# Redesigning a nanobody against an ArsR family regulator

The target is a bacterial ArsR family transcriptional regulator.

Target sequence: MFKAVADPVRLRLLSLIASHDGGEVCVCDLTGTFALTGPTISHHLRVLREAGLITGERRGTWIYYRAEPETLARLAAVLTPGRAPVSA

Starting nanobody, numbered sequentially along the chain: QVQLQESGGGLVQAGDSLRLSCAASGRTVSDLFMGWFRQAPGKEREFVAASGYEEIYADSVKGRFTISRNNAKNTVYLQMNSLKPEDTAVYYCVASPFVDYDYVDDPEAWAYWGQGTQVTVSS

Folding the sequences together gives this model.
């Protein structure tokens, strides 16, 4: 989980997905934001997905990504002083 | 806006090797997912291999087939070793600016298709 966000690009990707209006973002909007190739962005999204931080859903020719709120809450709880670990 | 032209198909015997080529135009292959599908008569299109950030192979071809690129020639290759009669098919070069790895084996995930090259493996 933390290893997945230890990369500046992956942290920016997660932030963009988690903050996007409507709770999800089309890959077309993501690829337009970075000066990186589609294969490179796809790799980073795979790393985030395998860590449970995002999900993807295909709608026709496009993929939409959403942040996983429970996984983000667990990450946030670790970073917040004095809080107990997030229970399952 | 991407045109793909396959070449290198033919008739070979089981156990032989063959290298397919795919010349791309319209965009540089270094910016694209590139891949190969195949279709045997009467069957659905089947994923063979893809190259993007990393290379992915169908289980039926792992260890026998290798996808590679020559960026200077804007060309992608499929090296096929230890060919079997079951490998007989029309082989299609495919490309897309983006592919999610969960959908790499779905023909509808790929935006551009070549016309195909026939590979026939006799026993």

All structures and binding outcomes here come from computational prediction, with nothing measured.

## L32→F, F33→L and Y101→S

Replacing L32→F and F33→L in CDR1 and Y101→S in CDR3 weakens predicted binding, so the starting nanobody remains the baseline. There, F33 rests against the target's P39 and S42, Y101 lies against its S42 and R46, and L32 only grazes P39. The mutant has no reliable pose. Losing aromatic rings around S42 is a plausible cause.

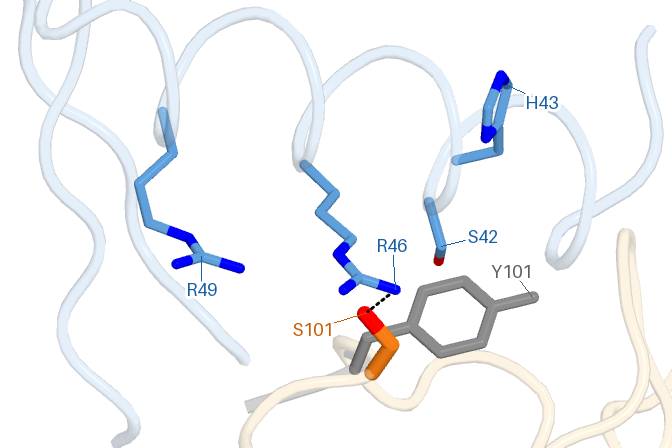
Y101→S near target S42, H43, R46 and R49, with the old side chain gray, the new one orange and target residues blue. Each close-up shows one of several predicted models, with close polar atoms joined by dashes; the text follows the consensus of the predictions, so the two can differ.

## Y101→S and Y103→T

The CDR3 pair Y101→S and Y103→T scores below the baseline. Y101 normally covers target S42 and R46, while Y103 leans on R58 and I63 in the target's strands. The mutant cannot be placed with confidence, perhaps because short polar side chains offer much less packing surface than tyrosine.

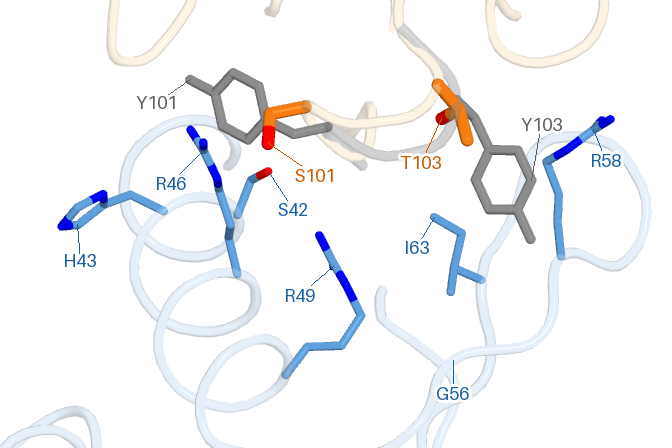
Y101→S and Y103→T with target S42, H43, R46, R49, G56, R58 and I63.

## G52→A and Y53→F

With G52→A and Y53→F in CDR2, predicted binding is weaker. In the baseline, G52 skims target P39 and Y53 sits against H43. The replacements merely add a methyl and remove a hydroxyl, yet the pose becomes uncertain. The known contacts do not explain why.

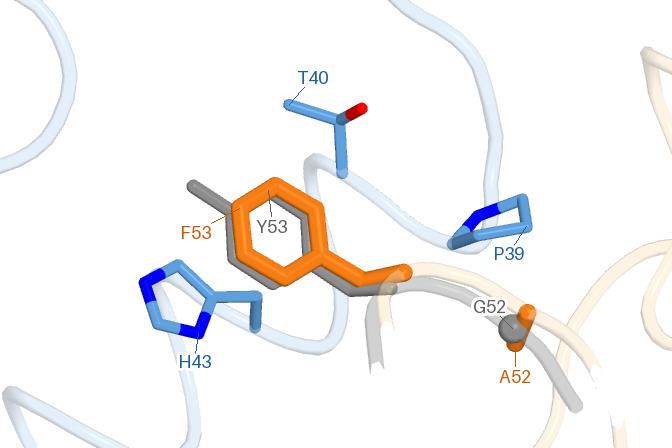
G52→A and Y53→F beside target P39, T40 and H43.

## F33→W and A109→D

Combining F33→W in CDR1 with A109→D in CDR3 strengthens predicted binding, and both replacements enter the baseline. W33 keeps phenylalanine's packing against target P39 and S42 and adds a hydrogen bond to S42, which tryptophan's ring NH makes possible. Where A109 hardly reached target R58, D109 forms a salt bridge with it. Either or both could account for the gain.

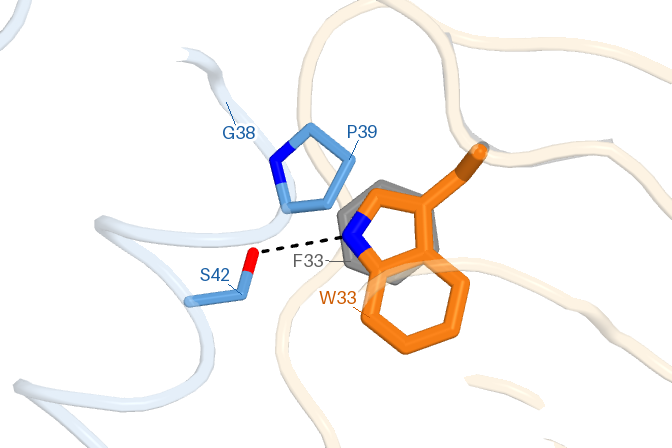
F33→W next to target G38, P39 and S42.

## D100→S and Y101→N

The neighboring CDR3 replacements D100→S and Y101→N score far below the baseline. D100 forms a salt bridge with target R49, a hydrogen bond with Y65 and a packing contact with I63. Serine lacks its charge, and asparagine lacks the ring that Y101 lays against target S42 and R46. Those losses may be why no dependable pose emerges.

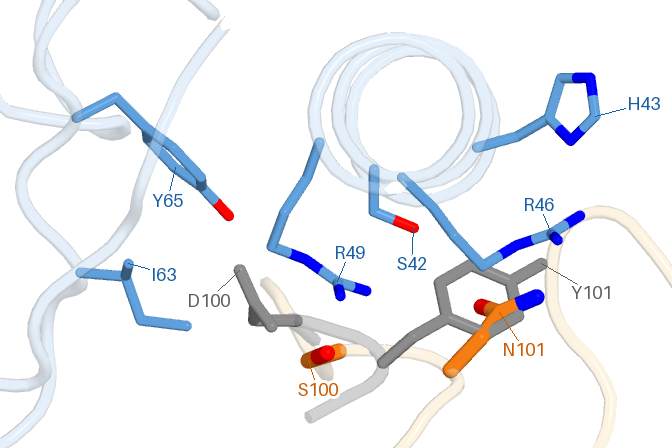
D100→S and Y101→N among target S42, H43, R46, R49, I63 and Y65.

## V99→I and D100→S

Predicted binding is weaker with V99→I and D100→S in CDR3. V99 hydrogen-bonds to target S42 through its backbone, which isoleucine could do in principle. That makes the missing charge opposite target R49 the likelier problem, although the mutant's pose is too uncertain to confirm it.

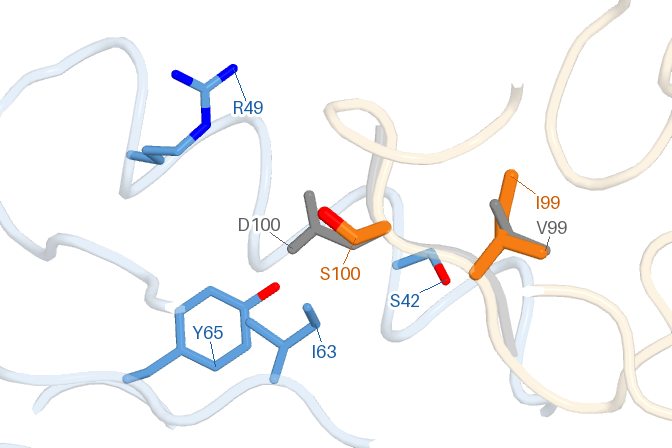
V99→I and D100→S with target S42, R49, I63 and Y65.

## W33→I and D102→E

The mutant carrying W33→I in CDR1 and D102→E in CDR3 falls far below the baseline. Isoleucine offers neither W33's flat face against target P39 nor its hydrogen bond to S42. Glutamate preserves the charge that D102 uses to pair with target R49. Suspicion therefore falls on position 33, though no trustworthy pose is available.

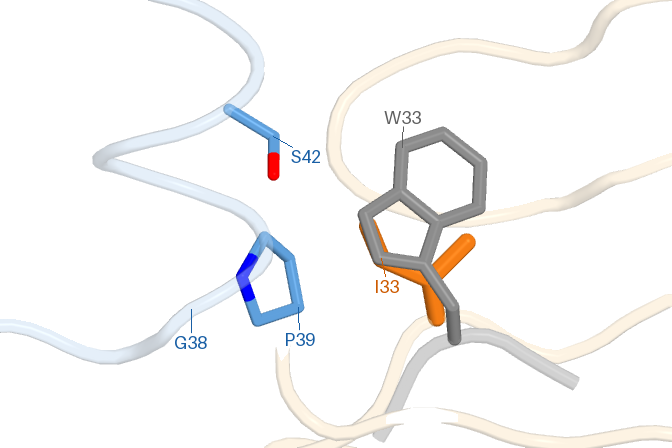
W33→I beside target G38, P39 and S42.

## Y53→R, E54→L and Y101→H

Y53→R and E54→L in CDR2, together with Y101→H in CDR3, make predicted binding much weaker. The baseline packs Y53 against target H43 and holds target R46 with both an E54 salt bridge and the Y101 ring. The mutant has no convincing placement. Removing an acid and adding a positive charge near R46 probably suits this surface poorly.

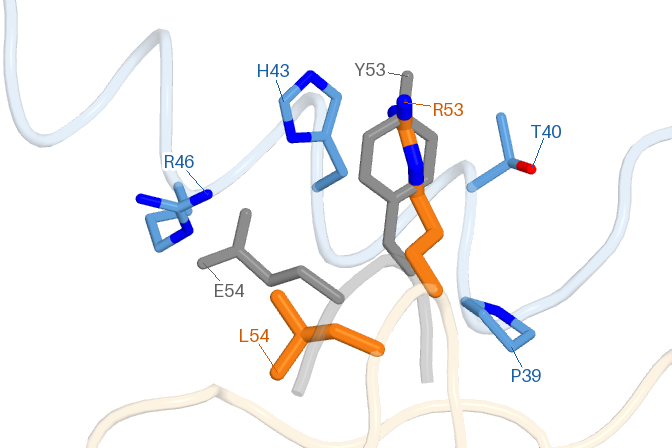
Y53→R and E54→L near target P39, T40, H43 and R46.

## E54→D

On its own, E54→D in CDR2 scores above the baseline and is carried forward. Both acids form a salt bridge with target R46, so the contacts alone do not explain the gain. Aspartate is shorter by a methylene and may hold the same pairing with less flexibility to give up.

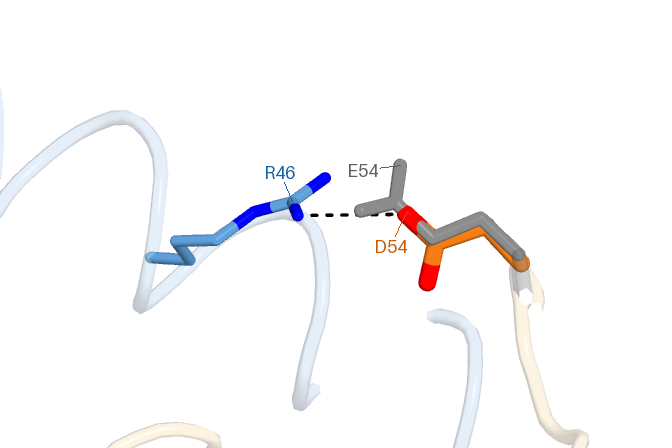
E54→D opposite target R46.

## D31→G, F98→Y and Y103→S

Predicted binding is far weaker when D31→G in CDR1 joins F98→Y and Y103→S in CDR3. Position 31 brushes target T37, G38 and P39 either way. Y98 keeps its packing against target V27, I41, S42 and L45 and adds a hydrogen bond to Y65.

Y103, however, packs against target R58 and I63 and by now also hydrogen-bonds to the R58 backbone, whereas S103 retains only a faint touch on I63. That is the clearest loss, though a hydroxyl in the largely nonpolar patch around position 98 could also be costly.

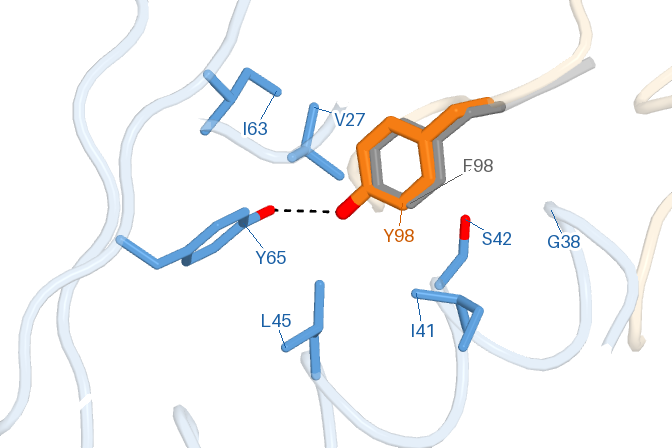
F98→Y among target V27, G38, I41, S42, L45, I63 and Y65.

## D100→I and Y103→F

Pairing D100→I with Y103→F in CDR3 scores far below the baseline. Isoleucine cannot reproduce D100's salt bridge to target R49 or its hydrogen bond to Y65. Phenylalanine keeps a ring for target R58 and I63 but drops the hydroxyl. With no reliable pose, the lost acid is only the leading suspect.

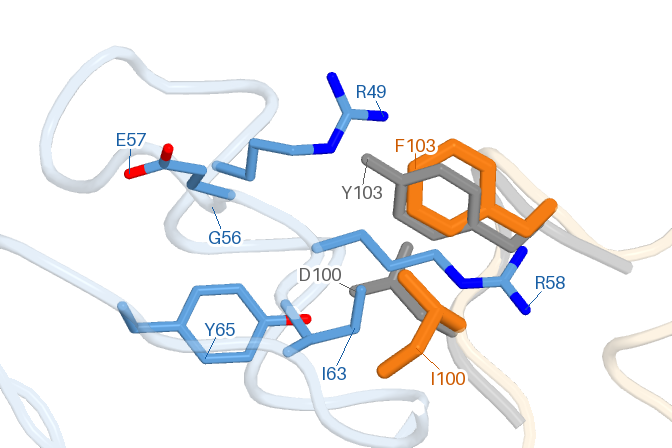
D100→I and Y103→F with target R49, G56, E57, R58, I63 and Y65.

## Y101→S, Y103→F and D109→W

The CDR3 combination Y101→S, Y103→F and D109→W gives much weaker predicted binding. It removes the ring against target S42 and R46, the hydroxyl near the R58 backbone, and D109's salt bridge to R58. The resulting pose is unreliable, and the damage cannot be assigned to any single replacement.

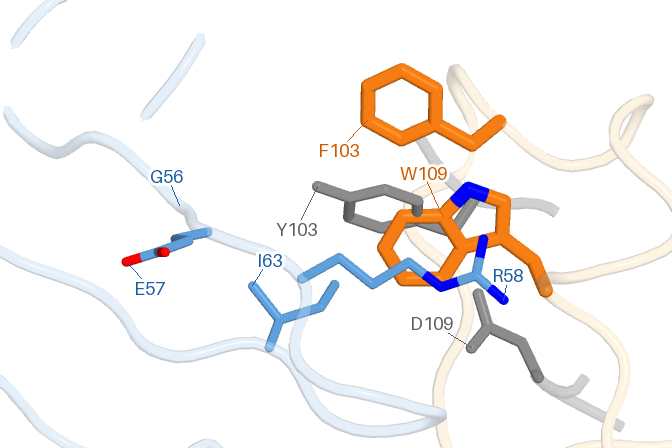
Y103→F and D109→W near target G56, E57, R58 and I63.

## D31→G, L32→W and D102→E

With D31→G and L32→W in CDR1 and D102→E in CDR3, predicted binding is stronger, and this mutant becomes the baseline. G31 still skims target T37, G38 and P39, and W32 grazes P39 as leucine did. E102 keeps the packing and salt bridge with target R49. These unchanged contacts leave the gain unexplained, but they suggest that D31→G and D102→E were not the main trouble in earlier mutants.

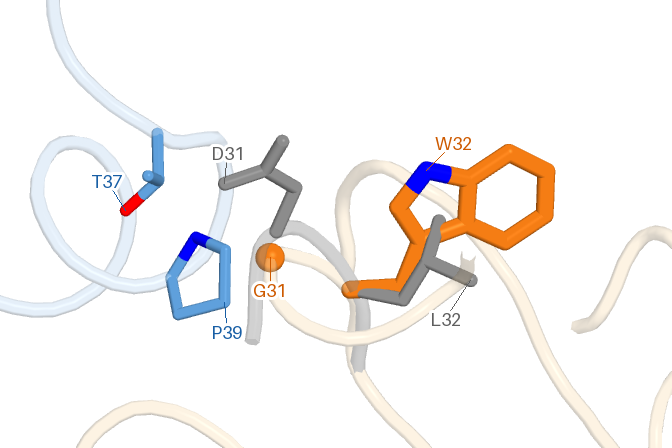
D31→G and L32→W beside target T37 and P39.

## P97→W and D100→W

Introducing P97→W and D100→W into CDR3 drops the mutant far below the baseline. P97 scarcely meets target G38 and P39, whereas W97 presses against T31, T37 and G38. W100 spreads over target V27, W62, I63 and Y65, but the salt bridge to R49 and hydrogen bond to Y65 disappear. The binder's Y103 also loses its hydrogen bond to the target's R58 backbone. Extra packing apparently cannot make up for these polar contacts, and losing proline may alter the loop's shape.

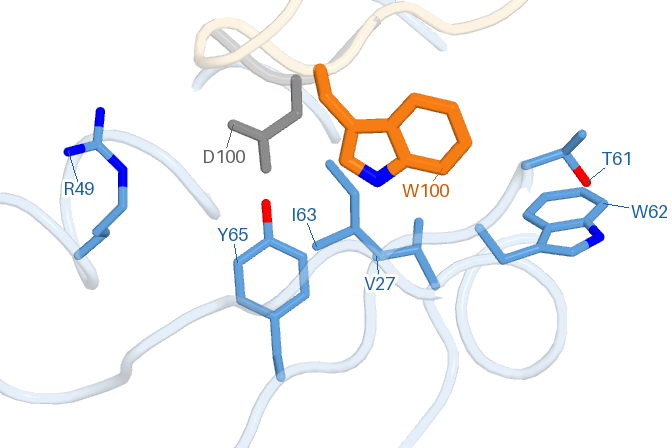
D100→W among target V27, R49, T61, W62, I63 and Y65.

## G31→D and D109→E

Restoring aspartate with G31→D in CDR1, alongside D109→E in CDR3, strengthens predicted binding, and both join the baseline. D31 now packs against target T37, which glycine only brushed. E109 keeps the salt bridge to target R58, though without aspartate's packing there. Firmer contact with T37 or glutamate's longer reach might help, but their effects cannot be separated.

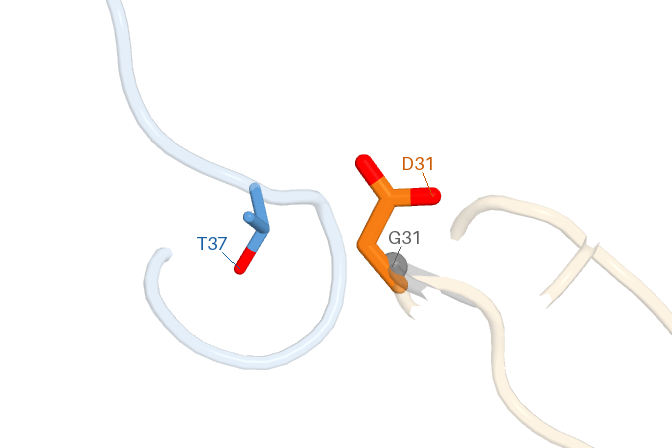
G31→D next to target T37.

## Y53→R and F98→S

Predicted binding is much weaker with Y53→R in CDR2 and F98→S in CDR3. In this baseline, Y53 covers target P39, T40 and H43, while F98 nestles among target V27, T31, G38, I41, S42 and L45. Serine is too small and polar to fill that patch, and arginine brings positive charge to an already arginine-rich site. Either could explain why the mutant has no credible pose.

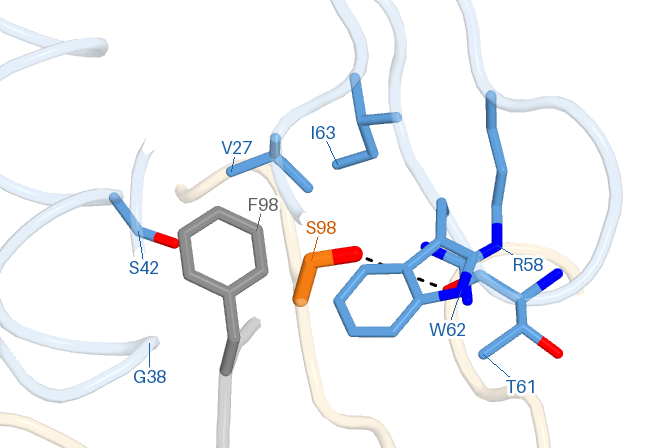
F98→S with target V27, G38, S42, R58, T61, W62 and I63.

## Y103→F

Alone, Y103→F in CDR3 scores about level with the baseline, which keeps its tyrosine. F103 loses the hydrogen bond to the target's R58 backbone but still packs against R58 and I63, and adds G56. Elsewhere, the binder's E102 regains a salt bridge to target R49 that had lapsed in the baseline, and E109 gains packing against R58. The hydroxyl seems dispensable while the ring stays, which points to the other replacements in earlier Y103→F mutants.

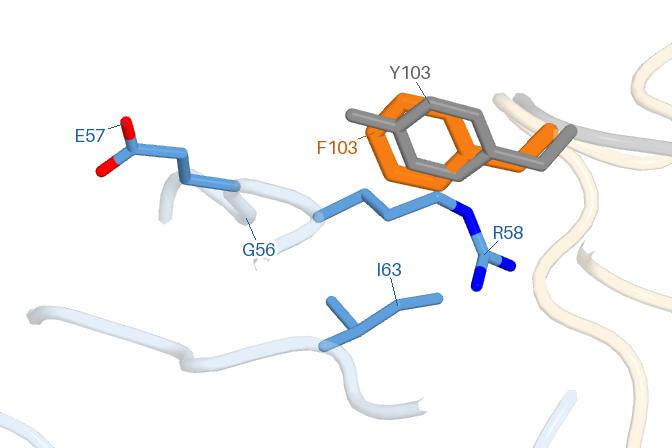
Y103→F against target G56, E57, R58 and I63.

## G52→L and Y101→G

G52→L in CDR2 with Y101→G in CDR3 scores far below the baseline. Leucine adds bulk where glycine just meets target P39, and G101 has no side chain to cover target S42 and R46. Crowding, lost packing or a looser loop could each contribute, but the pose is too uncertain to tell.

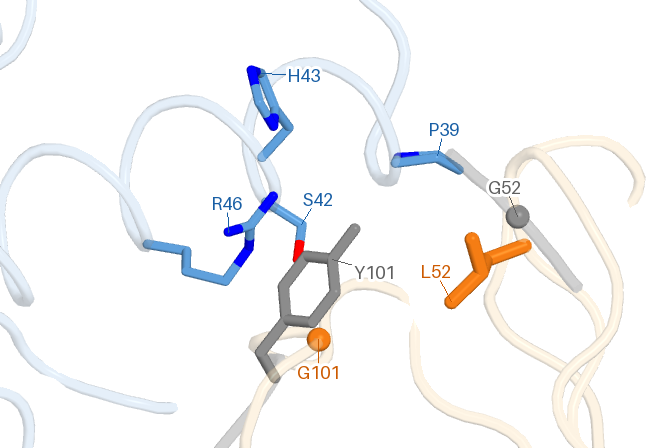
G52→L and Y101→G near target P39, S42, H43 and R46.

## The best design and what the target wants

The best design carries L32→W, F33→W, E54→D, D102→E and A109→E relative to the start. Its predicted binding is far stronger, and its interface is modelled with moderate confidence.

Final sequence: QVQLQESGGGLVQAGDSLRLSCAASGRTVSDWWMGWFRQAPGKEREFVAASGYDEIYADSVKGRFTISRNNAKNTVYLQMNSLKPEDTAVYYCVASPFVDYEYVDDPEEWAYWGQGTQVTVSS

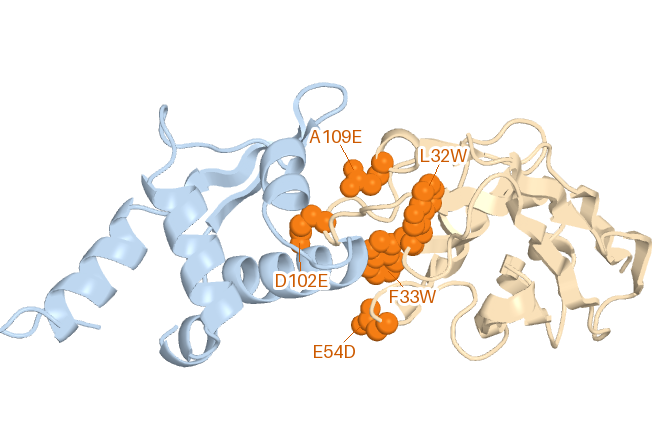
The final complex, with the target pale blue, the binder pale orange and side chains that differ from the start as orange spheres.

The predictions favor aromatic side chains against the target's helical surface. The binder's F98 fills the patch around target V27, I41 and L45, W33 covers P39 and hydrogen-bonds to S42, Y53 lies along P39, T40 and H43, and Y101 spans S42 and R46. The backbone of binder V99 also holds S42. Against the strands, binder position 103 appears to need a ring for target R58 and I63, and either tyrosine or phenylalanine serves.

They also favor acids facing the target's arginines: binder D54 for R46, D100 and E102 near R49, and D106 and E109 for R58. Aspartate over glutamate at 54 is the only gain traced to a single replacement.

The changes to avoid, going by these predictions, are shrinking the aromatics, removing the acid at 100, placing arginine at 53 and enlarging G52. Each was tried only alongside other replacements, so these cautions are inferences. Added bulk or a new hydrogen bond did not rescue mutants that gave up established contacts.